# Minibinder variants against a Paenibacillus general stress protein

The target is a general stress protein from Paenibacillus.

Target sequence: MKVAVIVAHPDLTKSRANRALVQQFHAQSGVDVYDLYHEYPDWRIEVSKEQQRLLKYDRIVLQFPFYWYSCPPLLKKWFDDVFTYGWAFGADGEHLKGKEFLVATTIASPEESYQTDGDNRFTIEELLRPIEQTIVKCHGVYLPFFAIYGVEKLTDAELAEQASRYAGYIQTPASN

Starting binder sequence: MSEEESIEEAAEAIRRLARGEISEEELYKVVEKMYDEHGAKLFFRVQLKLKNERPRAMNKAINTFIDLFLKIFKER

Computed backbone of the complex, before any changes:
């Protein structure tokens, strides 16, 4: 199984949590890492290049910090630019059919704040529905998300434990 | 046991853990049985079975399932 992590953080060097999640992946890990903001500092996404990249992998992990109940804006632009009519959806747009997608998000607040009776009122599952529906519309397979809560309060040892948990989670097979 | 029966058994064990009706050790045995019969491929399907059942107790139980499964997956 070939796995790509597309990490969308505006400045990965300033993110202890997002960096910890991807630092463990090297040439022998079976997981390739693509830093979207680093690759496109001018935000000029190369659509054909990204489409060819997606075709190479069985599973795409979309890794990002949870910003204002959503993803960072360059990841939204990546969806808008890359998931084109006639390629991702619409007539003859079957290139993402059966492709596995997994959201991995890092969250500053505790998990309990993302509950009906919590400060944020909605679960992360509910707040990720726009991304879920984008993938389902394109006939991709939306896998259960991975989340790390309270990331600013985790020790380096706790982050390392979460990174190990992450690596196992995203590499777990979903089909025969 | 069929894949669907195993998913249902694991999902119900998770619900029972969330309700305080079984222990983590009892859940571990269910997860181990599922893994021994079907391997890793049911991991995400169990979680999807529980979609939208996420009150606080269920989140903790699902996280316990994830941790137990990943331990087995790493060891085997």
């Amino acid at each position: 199984m070939k796995v790509a992590v597309i990490v969308a953080h505006p400045d990965l060097t300033k993110s202890r949590a997002n960096r910890a999640l991807v630092q463990q992946f090297h040439a022998q890990s079976g997981v390739d890492v693509y830093d979207l903001y680093h690759e496109y500092p001018d935000w000029r996404i190369e659509v054909s290049k990204e489409q060819q990249r997606l075709l190479k992998y069985d599973r795409i992990v979309l890794q990002f910090p949870f910003y204002w109940y959503s993803c960072p804006p360059l990841l939204k632009k990546w969806f808008d630019d890359v998931f084109t009519y006639g390629w991702a959806f619409g007539a003859d747009g079957e290139h993402l059919k059966g492709k596995e997608f997994l959201v991995a998000t890092t969250i500053a607040s505790p998990e309990e704040s993302y509950q009906t009776d919590g400060d944020n009122r909605f679960t992360i599952e509910e707040l990720l529905r726009p991304i879920e529906q984008t993938i389902v519309k394109c006939h991709g397979v939306y896998l259960p998300f991975f989340a790390i809560y309270g990331v600013e309060k985790l020790t380096d040892a706790e982050l390392a434990e979460q990174a190990s948990r992450y690596a196992g989670y995203i590499q777990t097979p979903a089909s025969n | 046991m069929s894949e669907e029966e195993s998913i249902e058994e694991a999902a119900e064990a998770i619900r029972r853990l969330a309700r305080g009706e079984i222990s983590e050790e009892e859940l571990y045995k269910v997860v181990e049985k599922m893994y021994d019969e079907h391997g890793a491929k049911l991991f995400f399907r169990v979680q999807l079975k529980l979609k939208n059942e996420r009150p606080r107790a269920m989140n903790k139980a699902i996280n316990t399932f994830i941790d137990l499964f990943l331990k087995i997956f790493k060891e085997r």

Every structure here, and every gain, loss or unchanged result, is computed rather than measured.

## Around Y169 and the target's C-terminal tail

What do the binder replacements I66W and F69L do to the starting design, our first reference? Both lie in helix 4, where I66 rests against target Y169 and F69 against target T172.

The modelled interface deteriorates sharply. W66 reaches both target residues, but L69 only grazes T172, and binder A40 and F43 lose their contacts. The bulky tryptophan may push helix 3 away.

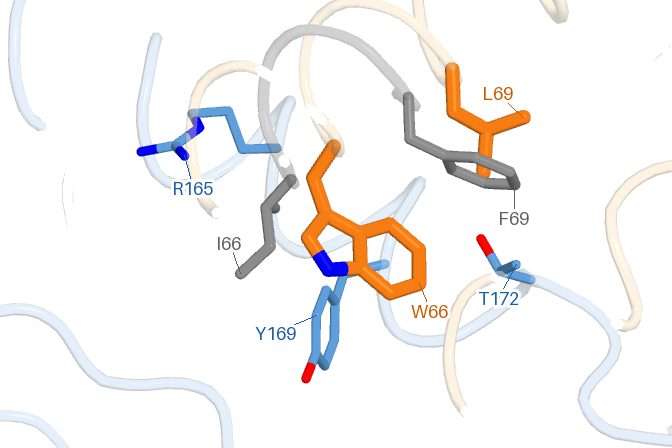
I66W and F69L near target R165, Y169 and T172, with old side chains gray, new ones orange and target residues blue. The close-ups each come from a single predicted structure, whose polar contacts are dashed; only those that persist from model to model count as bonds in the text.

How does K41N with L70V compare? K41, in helix 3, touches target S175, while L70, in helix 4, meets target R165, G168 and Y169.

The variant is inferior by the score. N41 keeps its contact, but the shorter V70 no longer reaches Y169. New hydrogen bonds from binder K74 to target S164 apparently cannot compensate.

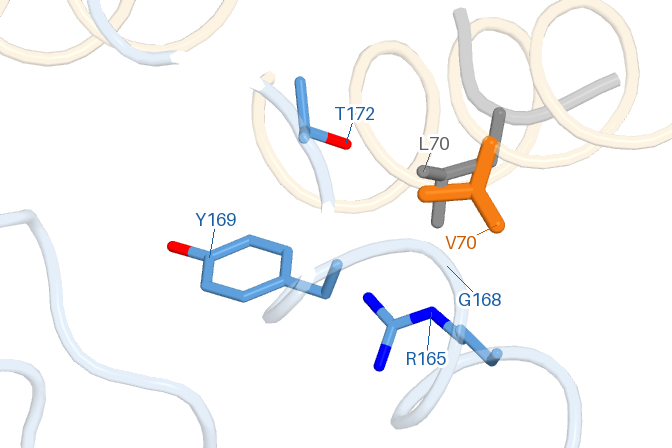
L70V beside target R165, G168, Y169 and T172.

What follows from F43M and F44M in helix 3? Both rings touch target Y169 and T172, and F44 also meets L102, L143, P144 and A174.

This is a predicted loss. M43 keeps its partners, whereas M44 gives up L102, L143 and T172. Methionine probably fills this largely nonpolar pocket less fully than a ring.

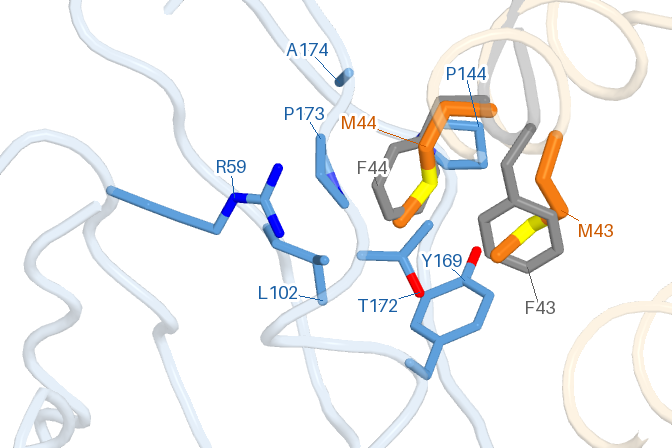
F43M and F44M with target L102, P144, Y169 and T172.

How does helix 3 respond to A40D and Q47F? A40 sits against target P173, and Q47 touches target P144 and hydrogen-bonds to Y169.

The pair is predicted to be highly damaging. No reliable binding pose emerges, so contacts cannot explain the result. A charge beside proline and the removal of a hydrogen-bonding amide are both plausible costs.

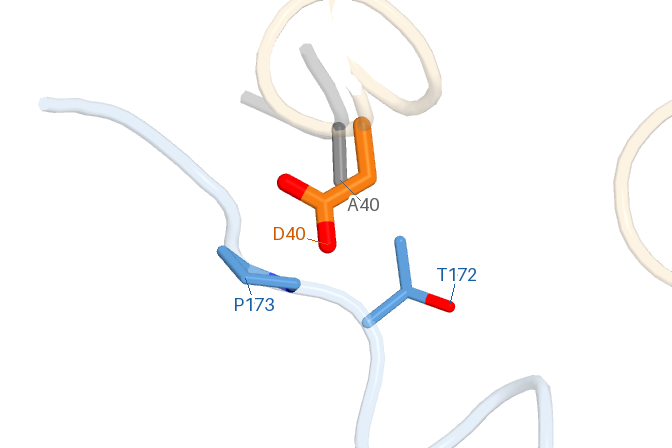
A40D near target T172 and P173.

## The E125 patch, P173 and their surroundings

What happens with A40S and K51R? A40 touches target P173, while K51, in helix 3, forms a salt bridge with target E132 near the positive R129.

The modelled interface improves, and this variant becomes the reference. S40 hydrogen-bonds to the P173 backbone, R51 bridges both E125 and E132, and binder Q47 settles against Y169. Arginine's reach plausibly suits the paired glutamates, though either replacement could contribute.

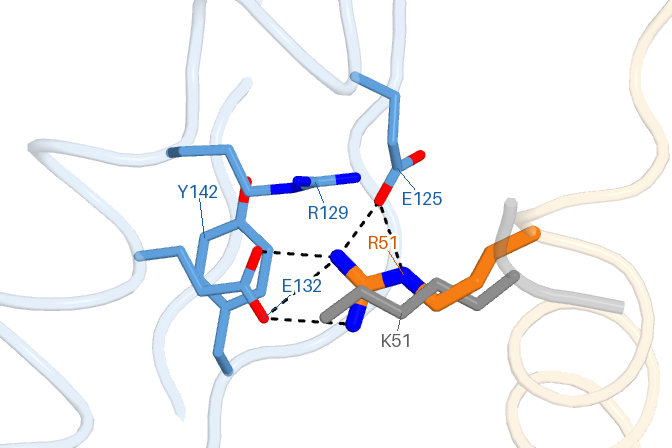
K51R among target E125, R129 and E132.

What is the effect of N52Q and L70R? In this reference, loop residue N52 just brushes target R129, and L70 lies against target R165, G168 and Y169.

A large loss is predicted. The binder adopts a different pose, with Q52 lacking a steady partner and R70 pairing with target E125 and hydrogen-bonding to the F145 backbone. Repulsion from R165 may disfavor the original placement.

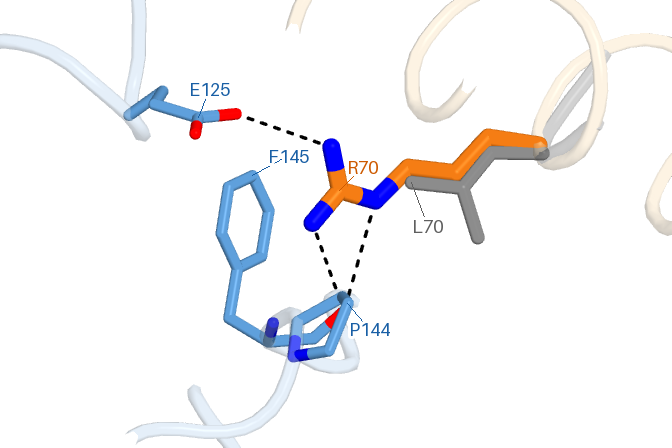
L70R near target E125, P144 and F145, with the old binder laid onto the new pose.

Where do S40A and F73R leave the design? S40 hydrogen-bonds to the backbone of target P173, and F73, in helix 4, covers target T172 and P173.

They are predicted to be tolerated, with about the same result, and the reference stays. A40 and R73 both touch P173, while the 73–T172 contact and binder L70's contact with Y169 disappear. The effects may be small or may cancel.

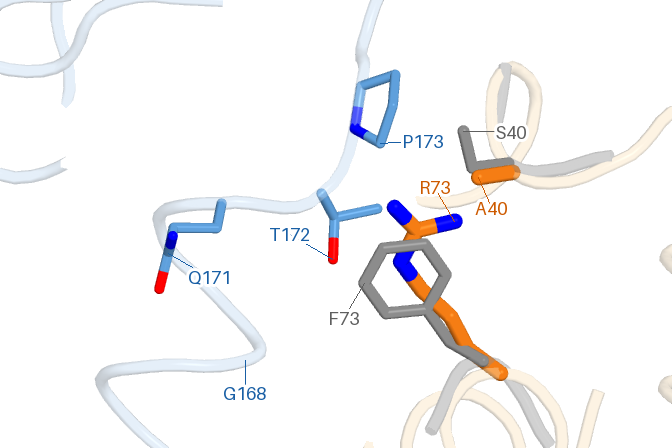
F73R and S40A near target Q171, T172 and P173.

How do R51H and F69M fare? R51 pairs with target E125 and E132, and F69 leans on target T172.

By the score, this variant is far inferior. It has no dependable pose to inspect. Histidine, short and mostly neutral, would probably replace arginine's salt bridges poorly, but F69M may share the cost.

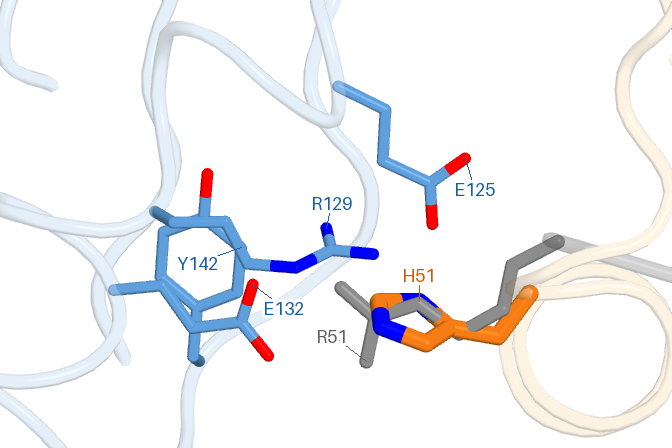
R51H near target E125, R129 and E132.

What about R51S with K71E? R51 bridges the same target glutamates, whereas K71, in helix 4, has no consistent target contact.

The modelled interface deteriorates greatly. S51 scarcely reaches E125, E71 remains unengaged, and binder Q47 loses its packing against Y169. Binder R54 now pairs with E125, but seems an inadequate substitute for R51.

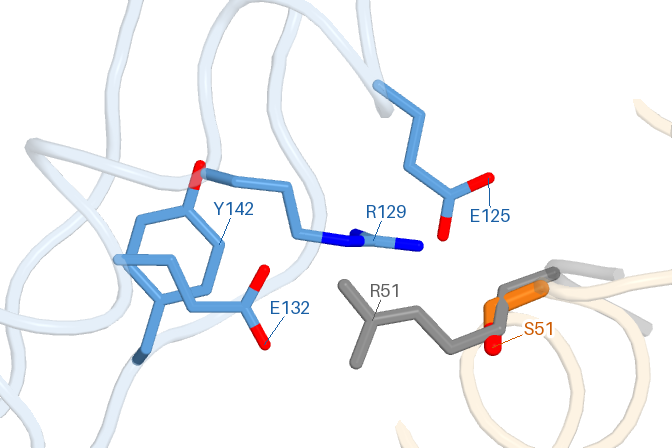
R51S near target E125, R129 and E132.

What comes of S40A together with P55S? S40 bonds to the backbone of target P173, and P55, in the loop before helix 4, lightly touches target Q115.

The result is a predicted gain, and both replacements enter the new reference. A40 rests on P173 and S55 still only skims Q115, but the backbone of binder R54 now hydrogen-bonds to Q115. Removing proline may let the loop adjust, although its effect is not isolated.

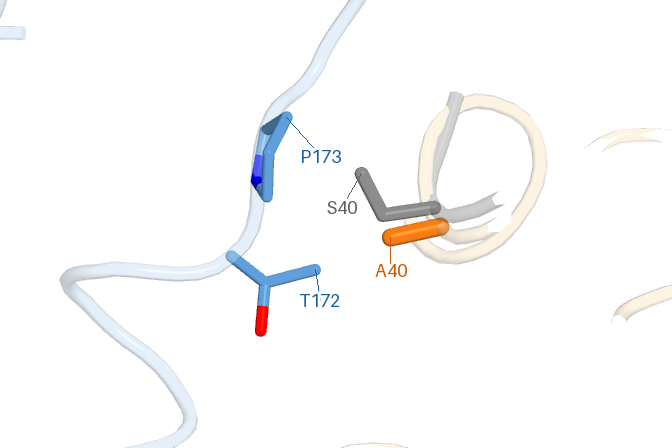
S40A beside target T172 and P173.

## Helix 4 and the neighboring face of helix 3

How do N63Q and F73Y affect helix 4? N63 now hydrogen-bonds to target E111, and F73 touches target T172 and P173.

They are expected to reduce affinity. Q63 loses the E111 bond and only grazes R165, Y73 retains just P173, and binder L70 leaves R165. Both side chains grow a little, perhaps enough to upset the fit.

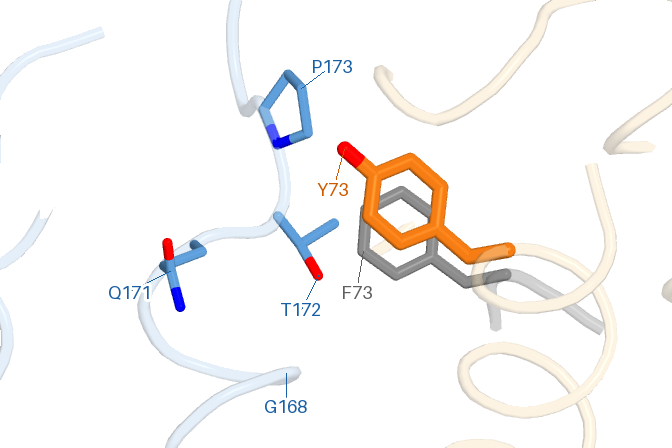
F73Y near target Q171, T172 and P173.

What does L70I with K74E bring? L70 currently contacts target R165 and G168, while K74, farther along the binder, has no stable partner.

The variant is inferior to the reference by the score. I70 trades R165 for Y169, E74 hardly touches target S164 and G168, and binder F69 loses T172, although binder N63 gains a hydrogen bond to R165. As with valine, branching near the backbone may fit poorly here.

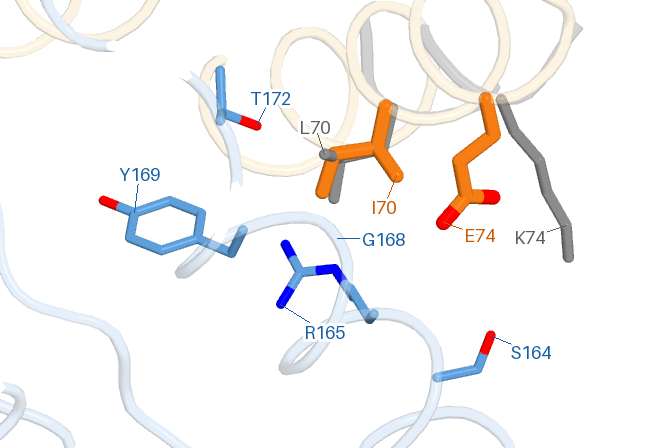
L70I and K74E near target S164, R165, G168 and Y169.

How does the interface take A40Y and R51W? A40 adjoins target P173, and R51 links target E125 and E132.

A large predicted loss follows. Y40 reaches P173 and S175, and W51 lies against E125 without any salt bridge. Binder N52 and R54 also lose their hydrogen bonds to R129 and Q115. Aromatic bulk seems no substitute for charge at 51, though Y40 may also matter.

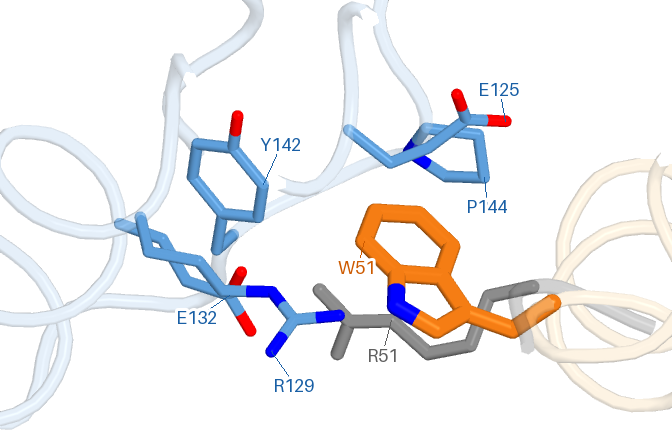
R51W among target E125, R129 and E132.

What changes with R56S and D67E in helix 4? R56 touches target E112 and Q115, hydrogen-bonds to the E112 backbone and pairs with D117; D67 pairs with target R165.

The pair is predicted to be damaging. E67 preserves its salt bridge, but S56 makes only a faint contact with Q115, and the hydrogen bonds from binder N52 and R54 vanish. Losing arginine from this acidic patch is the likelier cause.

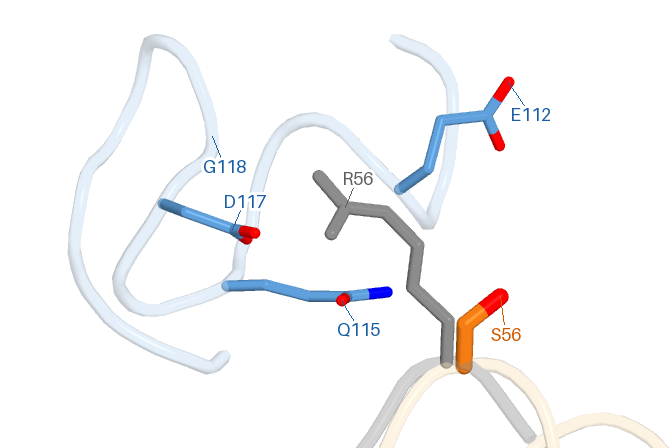
R56S near target E112, Q115 and D117.

What results from Q47H and N63D? Q47 contacts target P144 and hydrogen-bonds to Y169, while N63 bonds to target E111.

The modelled interface deteriorates. H47 keeps the packing without the hydrogen bond, and D63 pairs with R165 but sits near the like-charged E111. Binder R54 gains a salt bridge to E111, while binder R56 loses its E112 hydrogen bond and Q115 contact. The new charge pairs apparently fail to offset these costs.

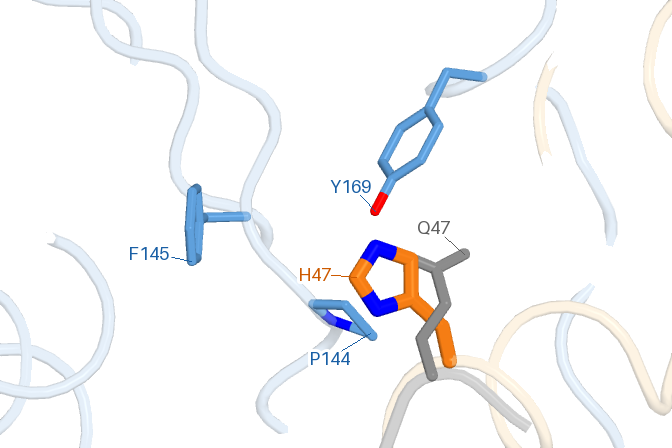
Q47H beside target P144, F145 and Y169.

How do F44Q and Q47I perform? F44 occupies the target pocket lined by L102, L143, P144 and Y169, and Q47 hydrogen-bonds to that tyrosine.

They are expected to reduce affinity greatly. Q44 keeps P144 and A174 and bonds to the T172 backbone, but abandons L102, L143 and Y169. I47 retains its packing but cannot hydrogen-bond. The pocket probably favors a nonpolar ring, with a polar neighbor.

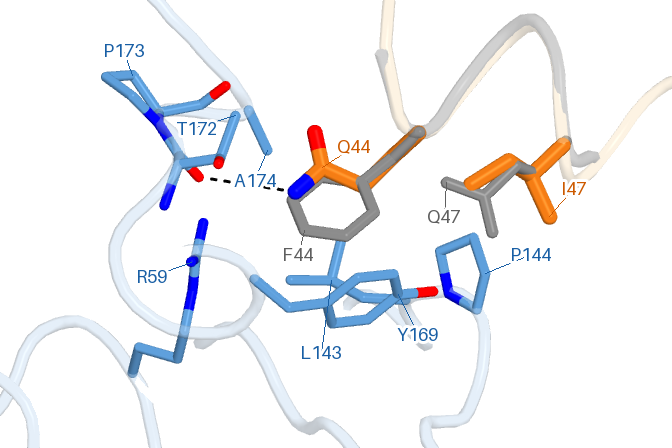
F44Q and Q47I with target L143, P144, Y169 and T172.

What is the outcome of D67L and K74Y? D67 forms a salt bridge with target R165, and K74 has no lasting target contact.

This is a predicted loss. L67 merely touches R165, Y74 hydrogen-bonds to the backbone of target S164 and G168, and binder F73 loses T172. The added bonds probably do not repay the missing salt bridge and packing.

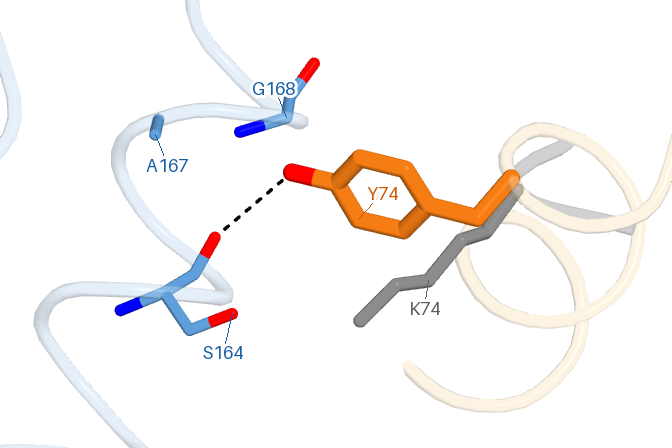
K74Y near target S164, A167 and G168.

## What the target favors

The best design is the reference reached with S40A and P55S. Since position 40 returns to alanine, it differs from the start only by K51R and P55S. It is far superior to the start by the score, and its interface is predicted with confidence.

Final binder sequence: MSEEESIEEAAEAIRRLARGEISEEELYKVVEKMYDEHGAKLFFRVQLKLRNERSRAMNKAINTFIDLFLKIFKER

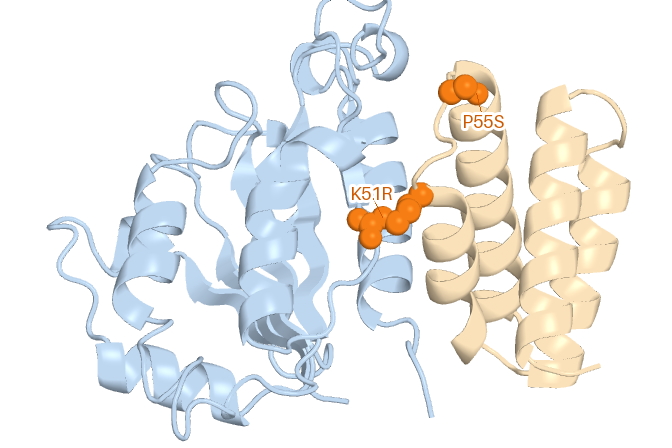
The final complex, with the target pale blue, the binder pale orange and side chains that differ from the start as orange spheres.

Because replacements came in pairs, preferences at single positions are inferences. The predictions favor a nonpolar center, with binder F44 in the target's L102, L143 and P144 pocket and binder F43, I66, F69 and L70 along target R165 to T172. Beside it, they favor glutamine at 47 to hydrogen-bond with target Y169, and a small alanine or serine at 40 against target P173.

Around this center, they favor matched charges and polar contacts: binder R51 for target E125 and E132, binder R56 for target D117, binder D67 for target R165, and binder N63 for target E111. Serine at 55 accompanies a useful-looking backbone bond to target Q115.

The predictions argue against removing those charges, replacing the F44 ring, adding bulk at 40 or 66, or putting valine, isoleucine or arginine at 70. Extra hydrogen bonds from position 74 do not appear to make up for losses elsewhere.